VH/VL Fv against a bacterial BON domain: notebook on interface mutations

The target was a BON domain-containing protein from bacteria, or possibly one domain of it.

Target sequence: MADPADVEATKYLRREFNRRQIDVTQADLRVMHHVAYIRGSLKAYKGGPPDLRKECENIAGYLKQTGRVKDVVIDCSFRA

The binder was an antibody Fv, a VH paired with a VL, which began as follows.

Starting binder: VH: QVQLQESGAELVRPGASVKLSCKASGYSSSWQGFNWVKQRPGQGLEWIGNINTYNGKINYNQKFKDKATLTVDKSSNTAYIQLSSPTSEDSAVYYCTRWGFDGAYWGQGTTLTVSA VL: DIQLTQSPALMSASPGEKVTMTCSASSSHYEIYWYQQKPRSSPKPWIYLDSDLASGVPARFSGSGSGTSYSLTISSMEAEDAATYYCQQIYGTPFTFGGGTKLELK

Computed backbone of the complex, before any changes:
């Protein structure tokens, strides 16, 4: 049974990437056991962040700093 | 759902250190931290700082770095703010808050009065 | 530190009027929370993630914006909406608040 907090955190995680003009259609963004996993492939839309890896790290730091997740695992590729 | 119960109103003389508390109950993830917010009478809101209960990291608003000390007791799920050398400028309502996924949970506030 | 400027500081509206208030950030950010505060009460979460309504918030409220400019809109003013509204950025510490917009019933 999925933890309701993890379900809501997953929605939040996906929205945070999309708000920054990051294409997540080839990514697996998911929170399990209060840990966010960023896997698969990420690509910036037109007008998105110029350094996608750095923006991904900023999002991870932000989520941990606000206590929205316990930790973040970044295991993804960044496409140009 | 989280409930935040703050300690009762305090009346102190200038210079007498004071420690306010905030106890969390209800559903809450242990990694989520506590924030403290100050509001002087008739004034706006000022973020003082937070403490992350998972890793112990503290972030202070630079304005409050030499005034406030944040601590937490994990066993009782209680956060504390200690105000050093209080002056009349420290008279305010102090709120504790905690992030949720659909907004922040707020305590009821603790009124601190520093009188000469 | 990110500075948030709320405009106007004070406004009034008659029942039924559309109300719009703004929160401007000194640099581009992606997350603004809004709070409603009535006298003698703690602030209440009102709008989060720039546009999502907190539980119990009437549908006449909406939030919008991006980058450095965010707004809170009431489509049709009601008496109970008279309050002070604060914005807060939670992108980076210190998690600063705006100075507030006091909305009065005309």

Residues are numbered sequentially along each chain as shown, not by an antibody scheme. Binder residues carry a VH or VL label; residues without one belong to the target. Every pose was computed, and the effect of each mutation was read from how favorably a structure prediction model judged the interface; nothing was measured.

In its modelled pose, the starting Fv sat across helical residues, including Y12, R15, R19, Y62, Q65 and T66, and a loop running from G67 to K70. On the VH side, W31 lay against H34, G67 and V69, Y54 against K70, W99 against T66, and F101 against E8, A9 and R68. The VL brought acids to a basic patch: E31 paired with R68, D50 with R19, and D52 with R15. VL I90, T93 and F95 covered Y62, Q65 and T66.

Variant 1. The mutation was VH F101D, in CDR-H3. The phenylalanine had rested on E8, A9 and R68. F101D and its predicted consequence for complex formation with the target: a gain. The variant became the parent. The aspartate formed a salt bridge with R68 and touched Y12, although it also sat near the like-charged E8. The likely reason is that an acid answers R68 in a way a neutral ring cannot.

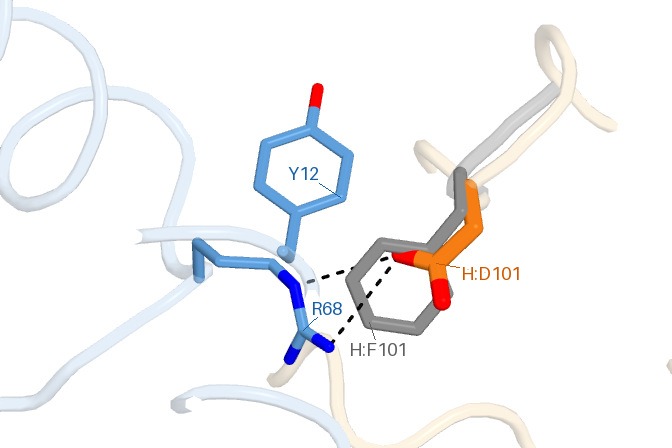
VH F101D near Y12 and R68, with the old side chain in gray, the new one in orange, target residues in blue, and the old binder laid onto the new pose. In every panel, a dashed line is a polar contact in that particular model; the discussion ignores those that don't recur across predictions.

Variant 2. Two VH mutations were made together: W31L in CDR-H1 and Y54A in CDR-H2. In the parent, W31 packed against Y12, T66 and R68, while Y54 covered H34, G67, R68, V69 and K70. With this pair on the binder, predicted affinity was greatly decreased relative to the parent, which was kept. The model settled on no reliable pose, so there were no new contacts to read. Alanine is probably too small to cover what Y54 covered, but the pair does not separate the two effects.

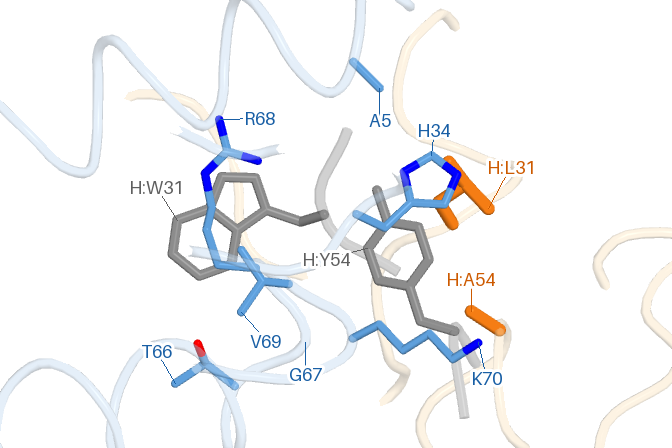
VH W31L and Y54A, laid onto the earlier design's pose, near H34, T66, G67, R68, V69 and K70.

Variant 3. VH W31L was paired with VL E31I, in CDR-L1. VH W31 again started on Y12, T66 and R68. VL E31 made salt bridges with R19 and R20, lay against Y62 and sat near the like-charged E16. With both mutations, the predicted hold of the binder on the target loosened, and the parent stayed. VH L31 found no steady contact, while VL I31 rested on E16 and Y62. VH D101 also lost its salt bridge with R68, which may account for part of the loss.

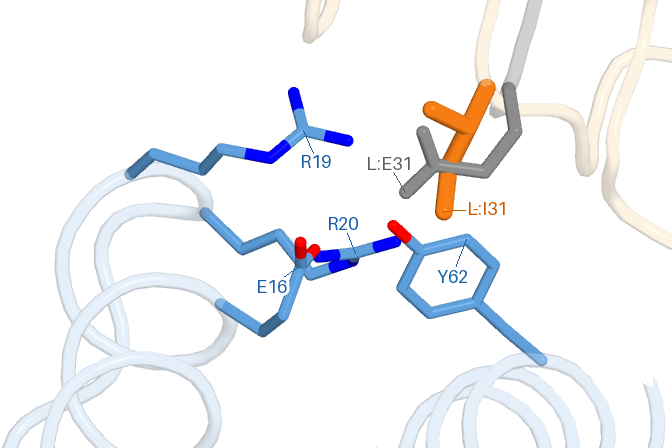
VL E31I near E16, R19, R20 and Y62.

Variant 4. The VH mutations were G33Y and N52F. G33, in CDR-H1, had only grazed T66. N52, in CDR-H2, used its side chain to hydrogen-bond the backbones of K64 and V69, and it also touched G67. For this binder, the pair was predicted to hinder binding strongly; the parent stood. The pose shifted. Y33 reached K64 and Q65, but F52 held nothing steadily, and VH W31 left Y12 and T66 for K70. Phenylalanine's side chain cannot form the hydrogen bonds asparagine had supplied, a probable contributor to the loss.

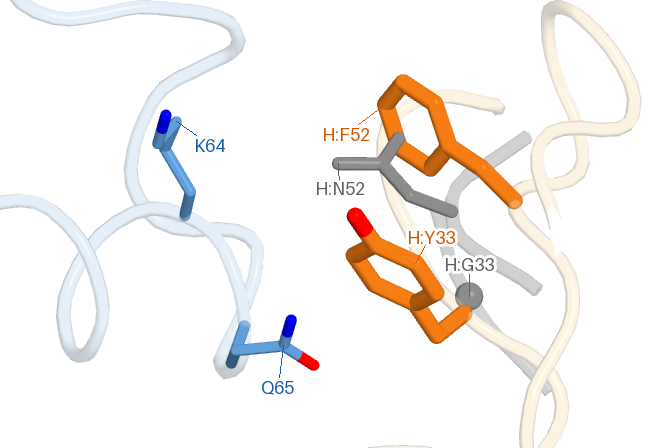
VH G33Y and N52F near K64 and Q65, with the old binder laid onto the new pose.

Variant 5. VH Y54I was tested alone. The tyrosine had covered H34, G67, R68, V69 and K70. Variant Y54I -> predicted affinity loss, and a large one. The parent was unchanged. No trustworthy pose emerged, so the contacts cannot explain the result. Isoleucine is greasy but lacks an aromatic ring, which suggests that hydrophobicity alone does not replace tyrosine here.

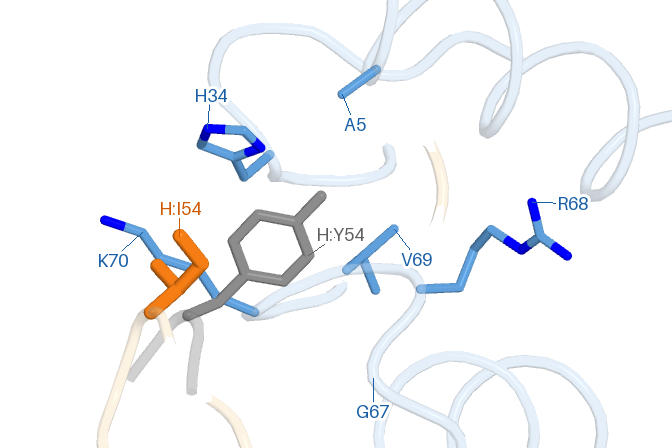
VH Y54I near H34, G67, R68, V69 and K70.

Variant 6. VH W31L was combined with VH N52F. W31 had packed on Y12, T66 and R68; N52 had hydrogen-bonded the backbones of K64 and V69 and touched G67. W31L with N52F and the modelled consequence for complex formation: a heavy loss. The parent was retained. The new pose was too uncertain to interpret. Losing asparagine's hydrogen-bonding side chain is a plausible cause, though W31L changed at the same time.

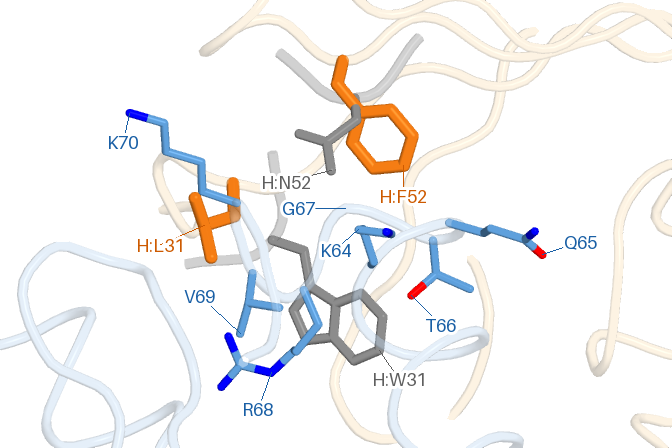
VH W31L and N52F, laid onto the earlier design's pose, near K64, Q65, T66, G67, R68, V69 and K70.

Variant 7. Two VL mutations were joined: E31I in CDR-L1 and G92H in CDR-L3. E31 had its salt bridges with R19 and R20, its contact with Y62 and its unfavorable neighbor E16; G92 had merely brushed Q65. With this pair on the binder, predicted affinity increased relative to the parent, and both mutations were carried forward. I31 kept the contact with Y62, and H92 gained one with N58. A nonpolar side chain suits Y62 and removes the repulsion from E16, but the share owed to each mutation is unknown.

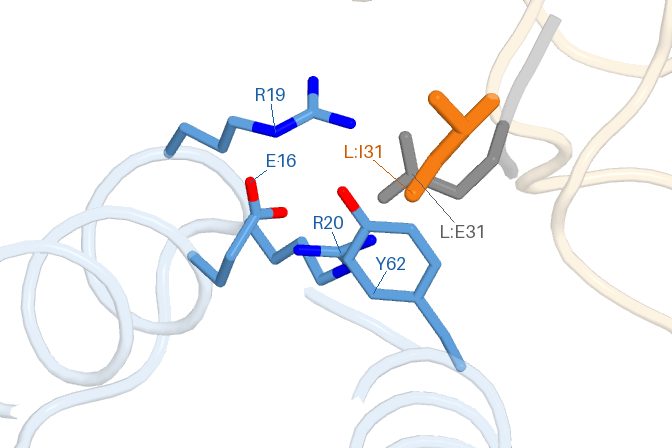
VL E31I near E16, R19, R20 and Y62.

Variant 8. VH W31L was made alongside VL F95L, in CDR-L3. VH W31 had packed on Y12, T66 and R68, and VL F95 on Q65 and T66. With W31L and F95L, the predicted hold on the target tightened, and both became part of the parent. VH L31 kept T66 and R68, while VL L95 only skimmed Q65. Elsewhere, VH N50 gained a hydrogen bond to Q65, and VL L49 packed against Y12. Those gains may have offset the lost aromatic contacts, but the contact changes do not settle why the pair did better.

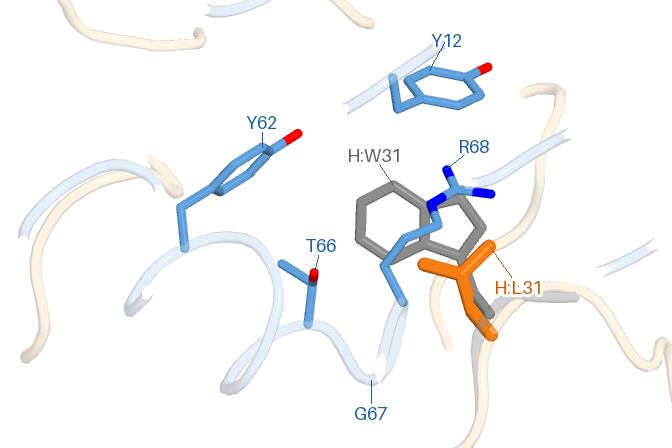
VH W31L near Y12, Y62, T66, G67 and R68.

Variant 9. The VH mutations were S30N in CDR-H1 and N55H in CDR-H2. S30 had made only marginal contact with E8, G67 and R68, whereas the side chain of N55 hydrogen-bonded the backbone of K70. For this binder, the pair was predicted to hinder binding. The parent stayed. N30 held no steady contact and H55 just grazed K70; VH L31 also lost T66. The missing hydrogen bond to K70 is a reasonable suspect.

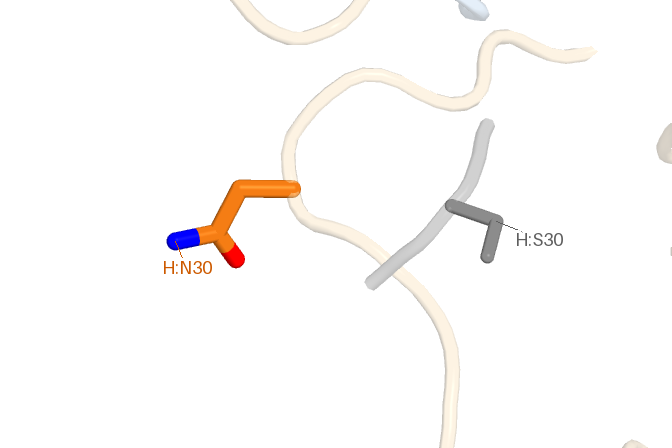
VH S30N, with the old binder laid onto the new pose and no target residue close enough to be drawn.

Variant 10. VH N50D and VH D101G were introduced together. N50 had hydrogen-bonded Q65, including its backbone, and D101 had formed the salt bridge with R68 while lying near E8. Variant N50D with D101G -> predicted affinity loss, again large. The parent was kept. The model gave no dependable placement for either new residue. Glycine has no charge to offer R68, a likely part of the problem, but the effect of N50D cannot be split off.

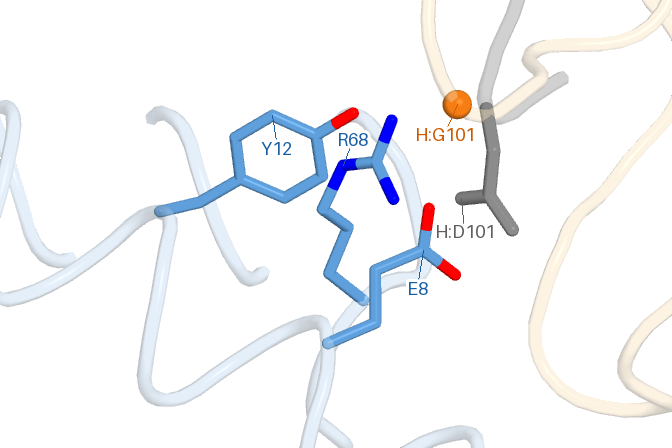
VH D101G near E8, Y12 and R68.

Variant 11. VH Y54V was a lone mutation. In the current parent, Y54 packed on H34, G67, V69 and K70. Y54V and its predicted consequence for complex formation: a large loss. The parent stood. The pose was too unsure to show what V54 touched. Valine is smaller than tyrosine and has no ring, so it probably cannot cover the same surface.

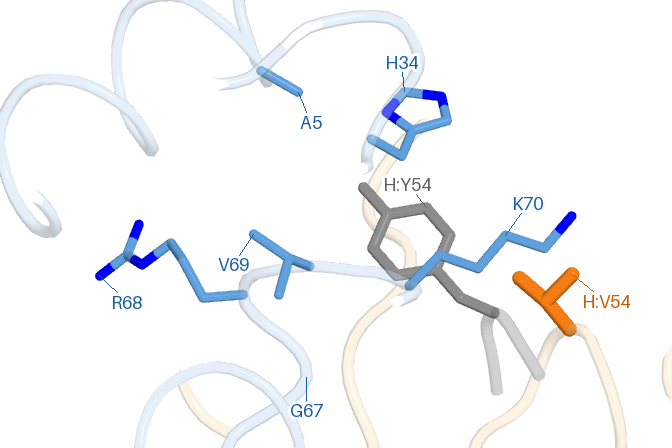
VH Y54V, laid onto the earlier design's pose, near H34, G67, R68, V69 and K70.

Variant 12. VH N50Q was paired with VL L49V, in CDR-L2. VH N50 had hydrogen-bonded Q65, and VL L49 had packed on Y12. With both on the binder, predicted affinity was greatly decreased relative to the parent, which remained in place. The pose shifted: Q50 barely met Q65, V49 moved to R15, and VH N52 lost its hydrogen bonds to K64 and V69. Glutamine keeps the amide but is longer, so it may not fit where asparagine did; L49V could also have contributed.

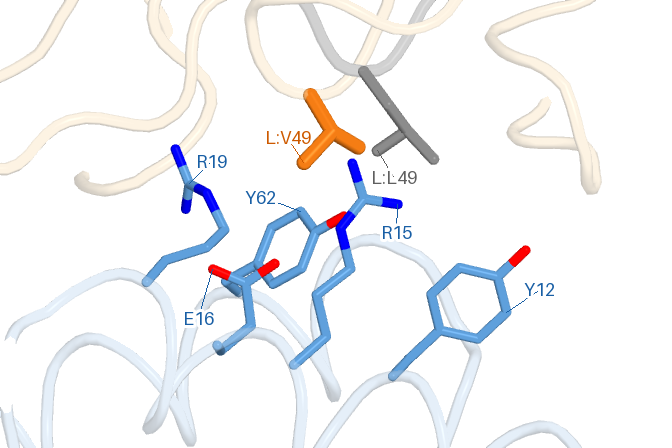
VL L49V near Y12, R15, E16, R19 and Y62.

Variant 13. VH L31F was combined with VL I31R. VH L31 had rested on T66 and R68, and VL I31 on Y62. With these mutations, the predicted hold on the target loosened badly, and the parent was retained. VH F31 kept both of its contacts. VL R31 paired with E16 but sat near R19 and R20, and the salt bridge between VL D50 and R19 disappeared. Adding positive charge to a basic patch is the likelier fault, though L31F is not cleared.

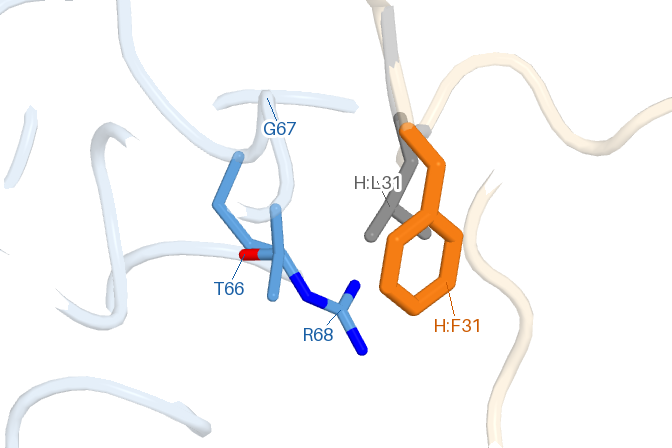
VH L31F near T66, G67 and R68.

Variant 14. VH Y54G was made alone, removing the side chain that had covered H34, G67, V69 and K70. For this binder, Y54G was predicted to hinder binding severely. The parent stayed. G54 only skimmed K70, and VH L31 lost T66 and R68, while new contacts from VH N55 to K70 and VL L95 to Q65 did not compensate. Glycine has no side chain with which to fill the space left by the ring.

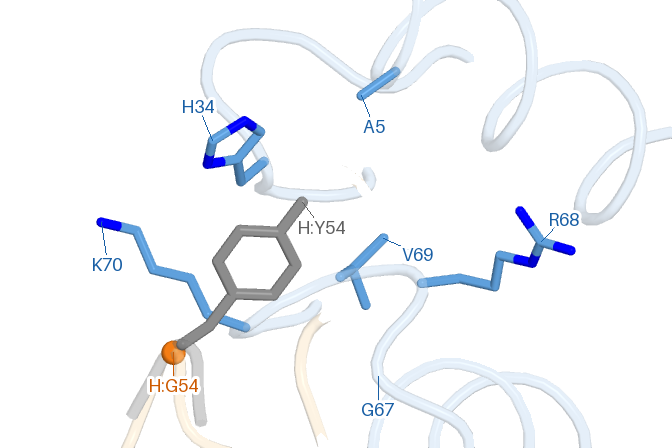
VH Y54G near H34, G67, R68, V69 and K70.

Variant 15. The VH mutations were L31W and N52D. L31 had touched T66 and R68; N52 had hydrogen-bonded the backbones of K64 and V69. Variant L31W with N52D -> predicted affinity loss, a large one. The parent was unchanged. W31 spread over H34, G67, V69 and K70, yet D52 found no steady partner, and VH N50 lost its bond to the backbone of Q65. Asparagine's neutral amide seems to suit position 52 better than a charged acid, with the caveat that L31W came too.

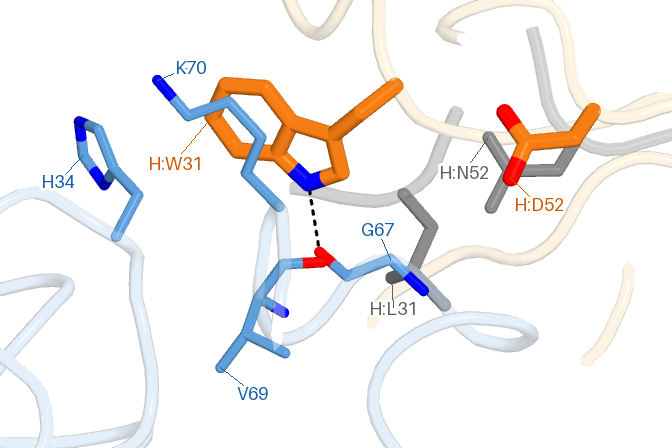
VH L31W and N52D near H34, G67, V69 and K70, with the old binder laid onto the new pose.

Variant 16. VH D101W was tested alone. D101 had held R68 by a salt bridge, close to E8. D101W and its modelled consequence for complex formation: a loss. The parent stood. W101 lay against E8, A9, Y12 and R68, so it touched more residues than the aspartate had. The lost charge pairing with R68 probably outweighed that added contact.

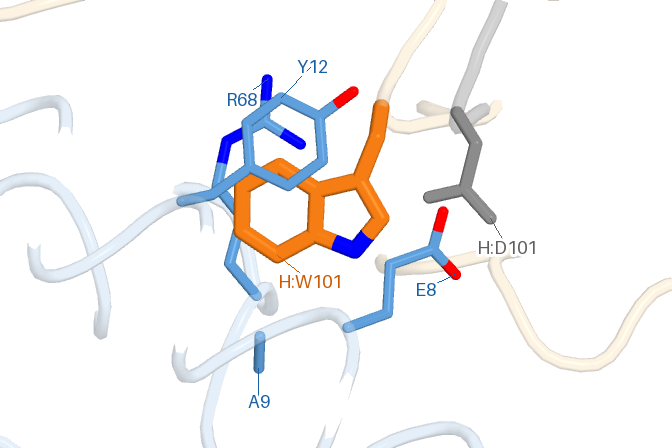
VH D101W near E8, A9, Y12 and R68.

Variant 17. VH N52H and VH N55K were made together. The N52 side chain had bonded the backbones of K64 and V69, and that of N55 the backbone of K70. With both on the binder, predicted affinity was greatly decreased relative to the parent, which was kept. No reliable pose was available to interpret. A lysine at 55 would bring like charge toward K70, a possible cause that cannot be separated from N52H.

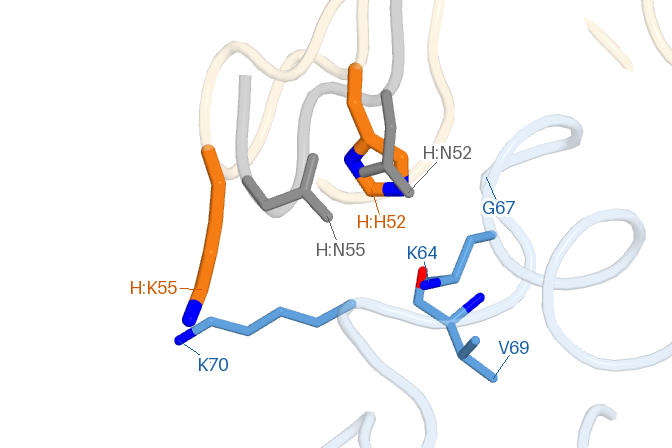
VH N52H and N55K, laid onto the earlier design's pose, near K64, G67, V69 and K70.

The best design overall was therefore the parent from variant 8, carrying VH W31L and F101D with VL E31I, G92H and F95L. It was predicted to bind far better than the starting Fv, with a confidently modelled interface.

Final binder: VH: QVQLQESGAELVRPGASVKLSCKASGYSSSLQGFNWVKQRPGQGLEWIGNINTYNGKINYNQKFKDKATLTVDKSSNTAYIQLSSPTSEDSAVYYCTRWGDDGAYWGQGTTLTVSA VL: DIQLTQSPALMSASPGEKVTMTCSASSSHYIIYWYQQKPRSSPKPWIYLDSDLASGVPARFSGSGSGTSYSLTISSMEAEDAATYYCQQIYHTPLTFGGGTKLELK

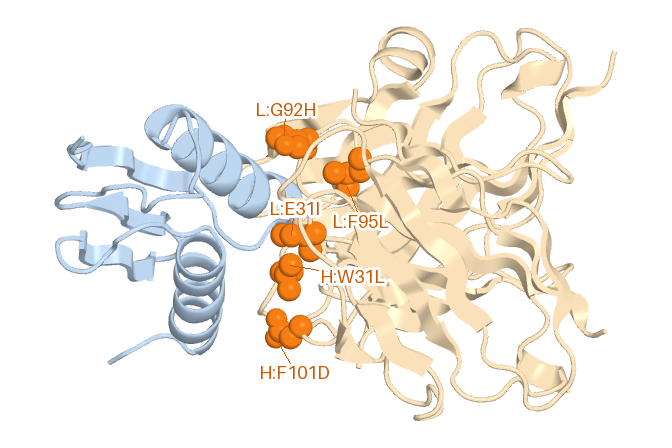
The whole final complex, with the target in pale blue, the binder in pale orange, and side chains that differ from the start as orange spheres.

What this target wants from a binder, as far as the predictions go, is first a tyrosine at VH 54, over H34, G67, V69 and K70. Isoleucine, valine and glycine each cost a great deal there on their own, and alanine did so in a pair; no other aromatic was tried. At VH 101 the predictions favor an acid facing R68. Aspartate beat phenylalanine and tryptophan in single changes, so added aromatic contact is a poor trade for that charge.

Asparagines at VH 50, 52 and 55 are best kept, since they hydrogen-bond Q65 and the backbones of K64, V69 and K70. Every replacement tried there did worse, but always beside another mutation, so the evidence is suggestive. VH 31 is less clear: leucine was accepted only together with VL F95L, and going back to a large aromatic failed only in pairs.

On the VL, a nonpolar residue at 31 suits Y62, while arginine near R19 and R20 looks unwise; both readings come from paired changes. Histidine at VL 92 touches N58, but its own value was never isolated. VH W99 on T66, VL D50 with R19, and VL Y91 across R20, E55 and Y62 also belong to the final interface. They were never mutated, so their importance remains an open question.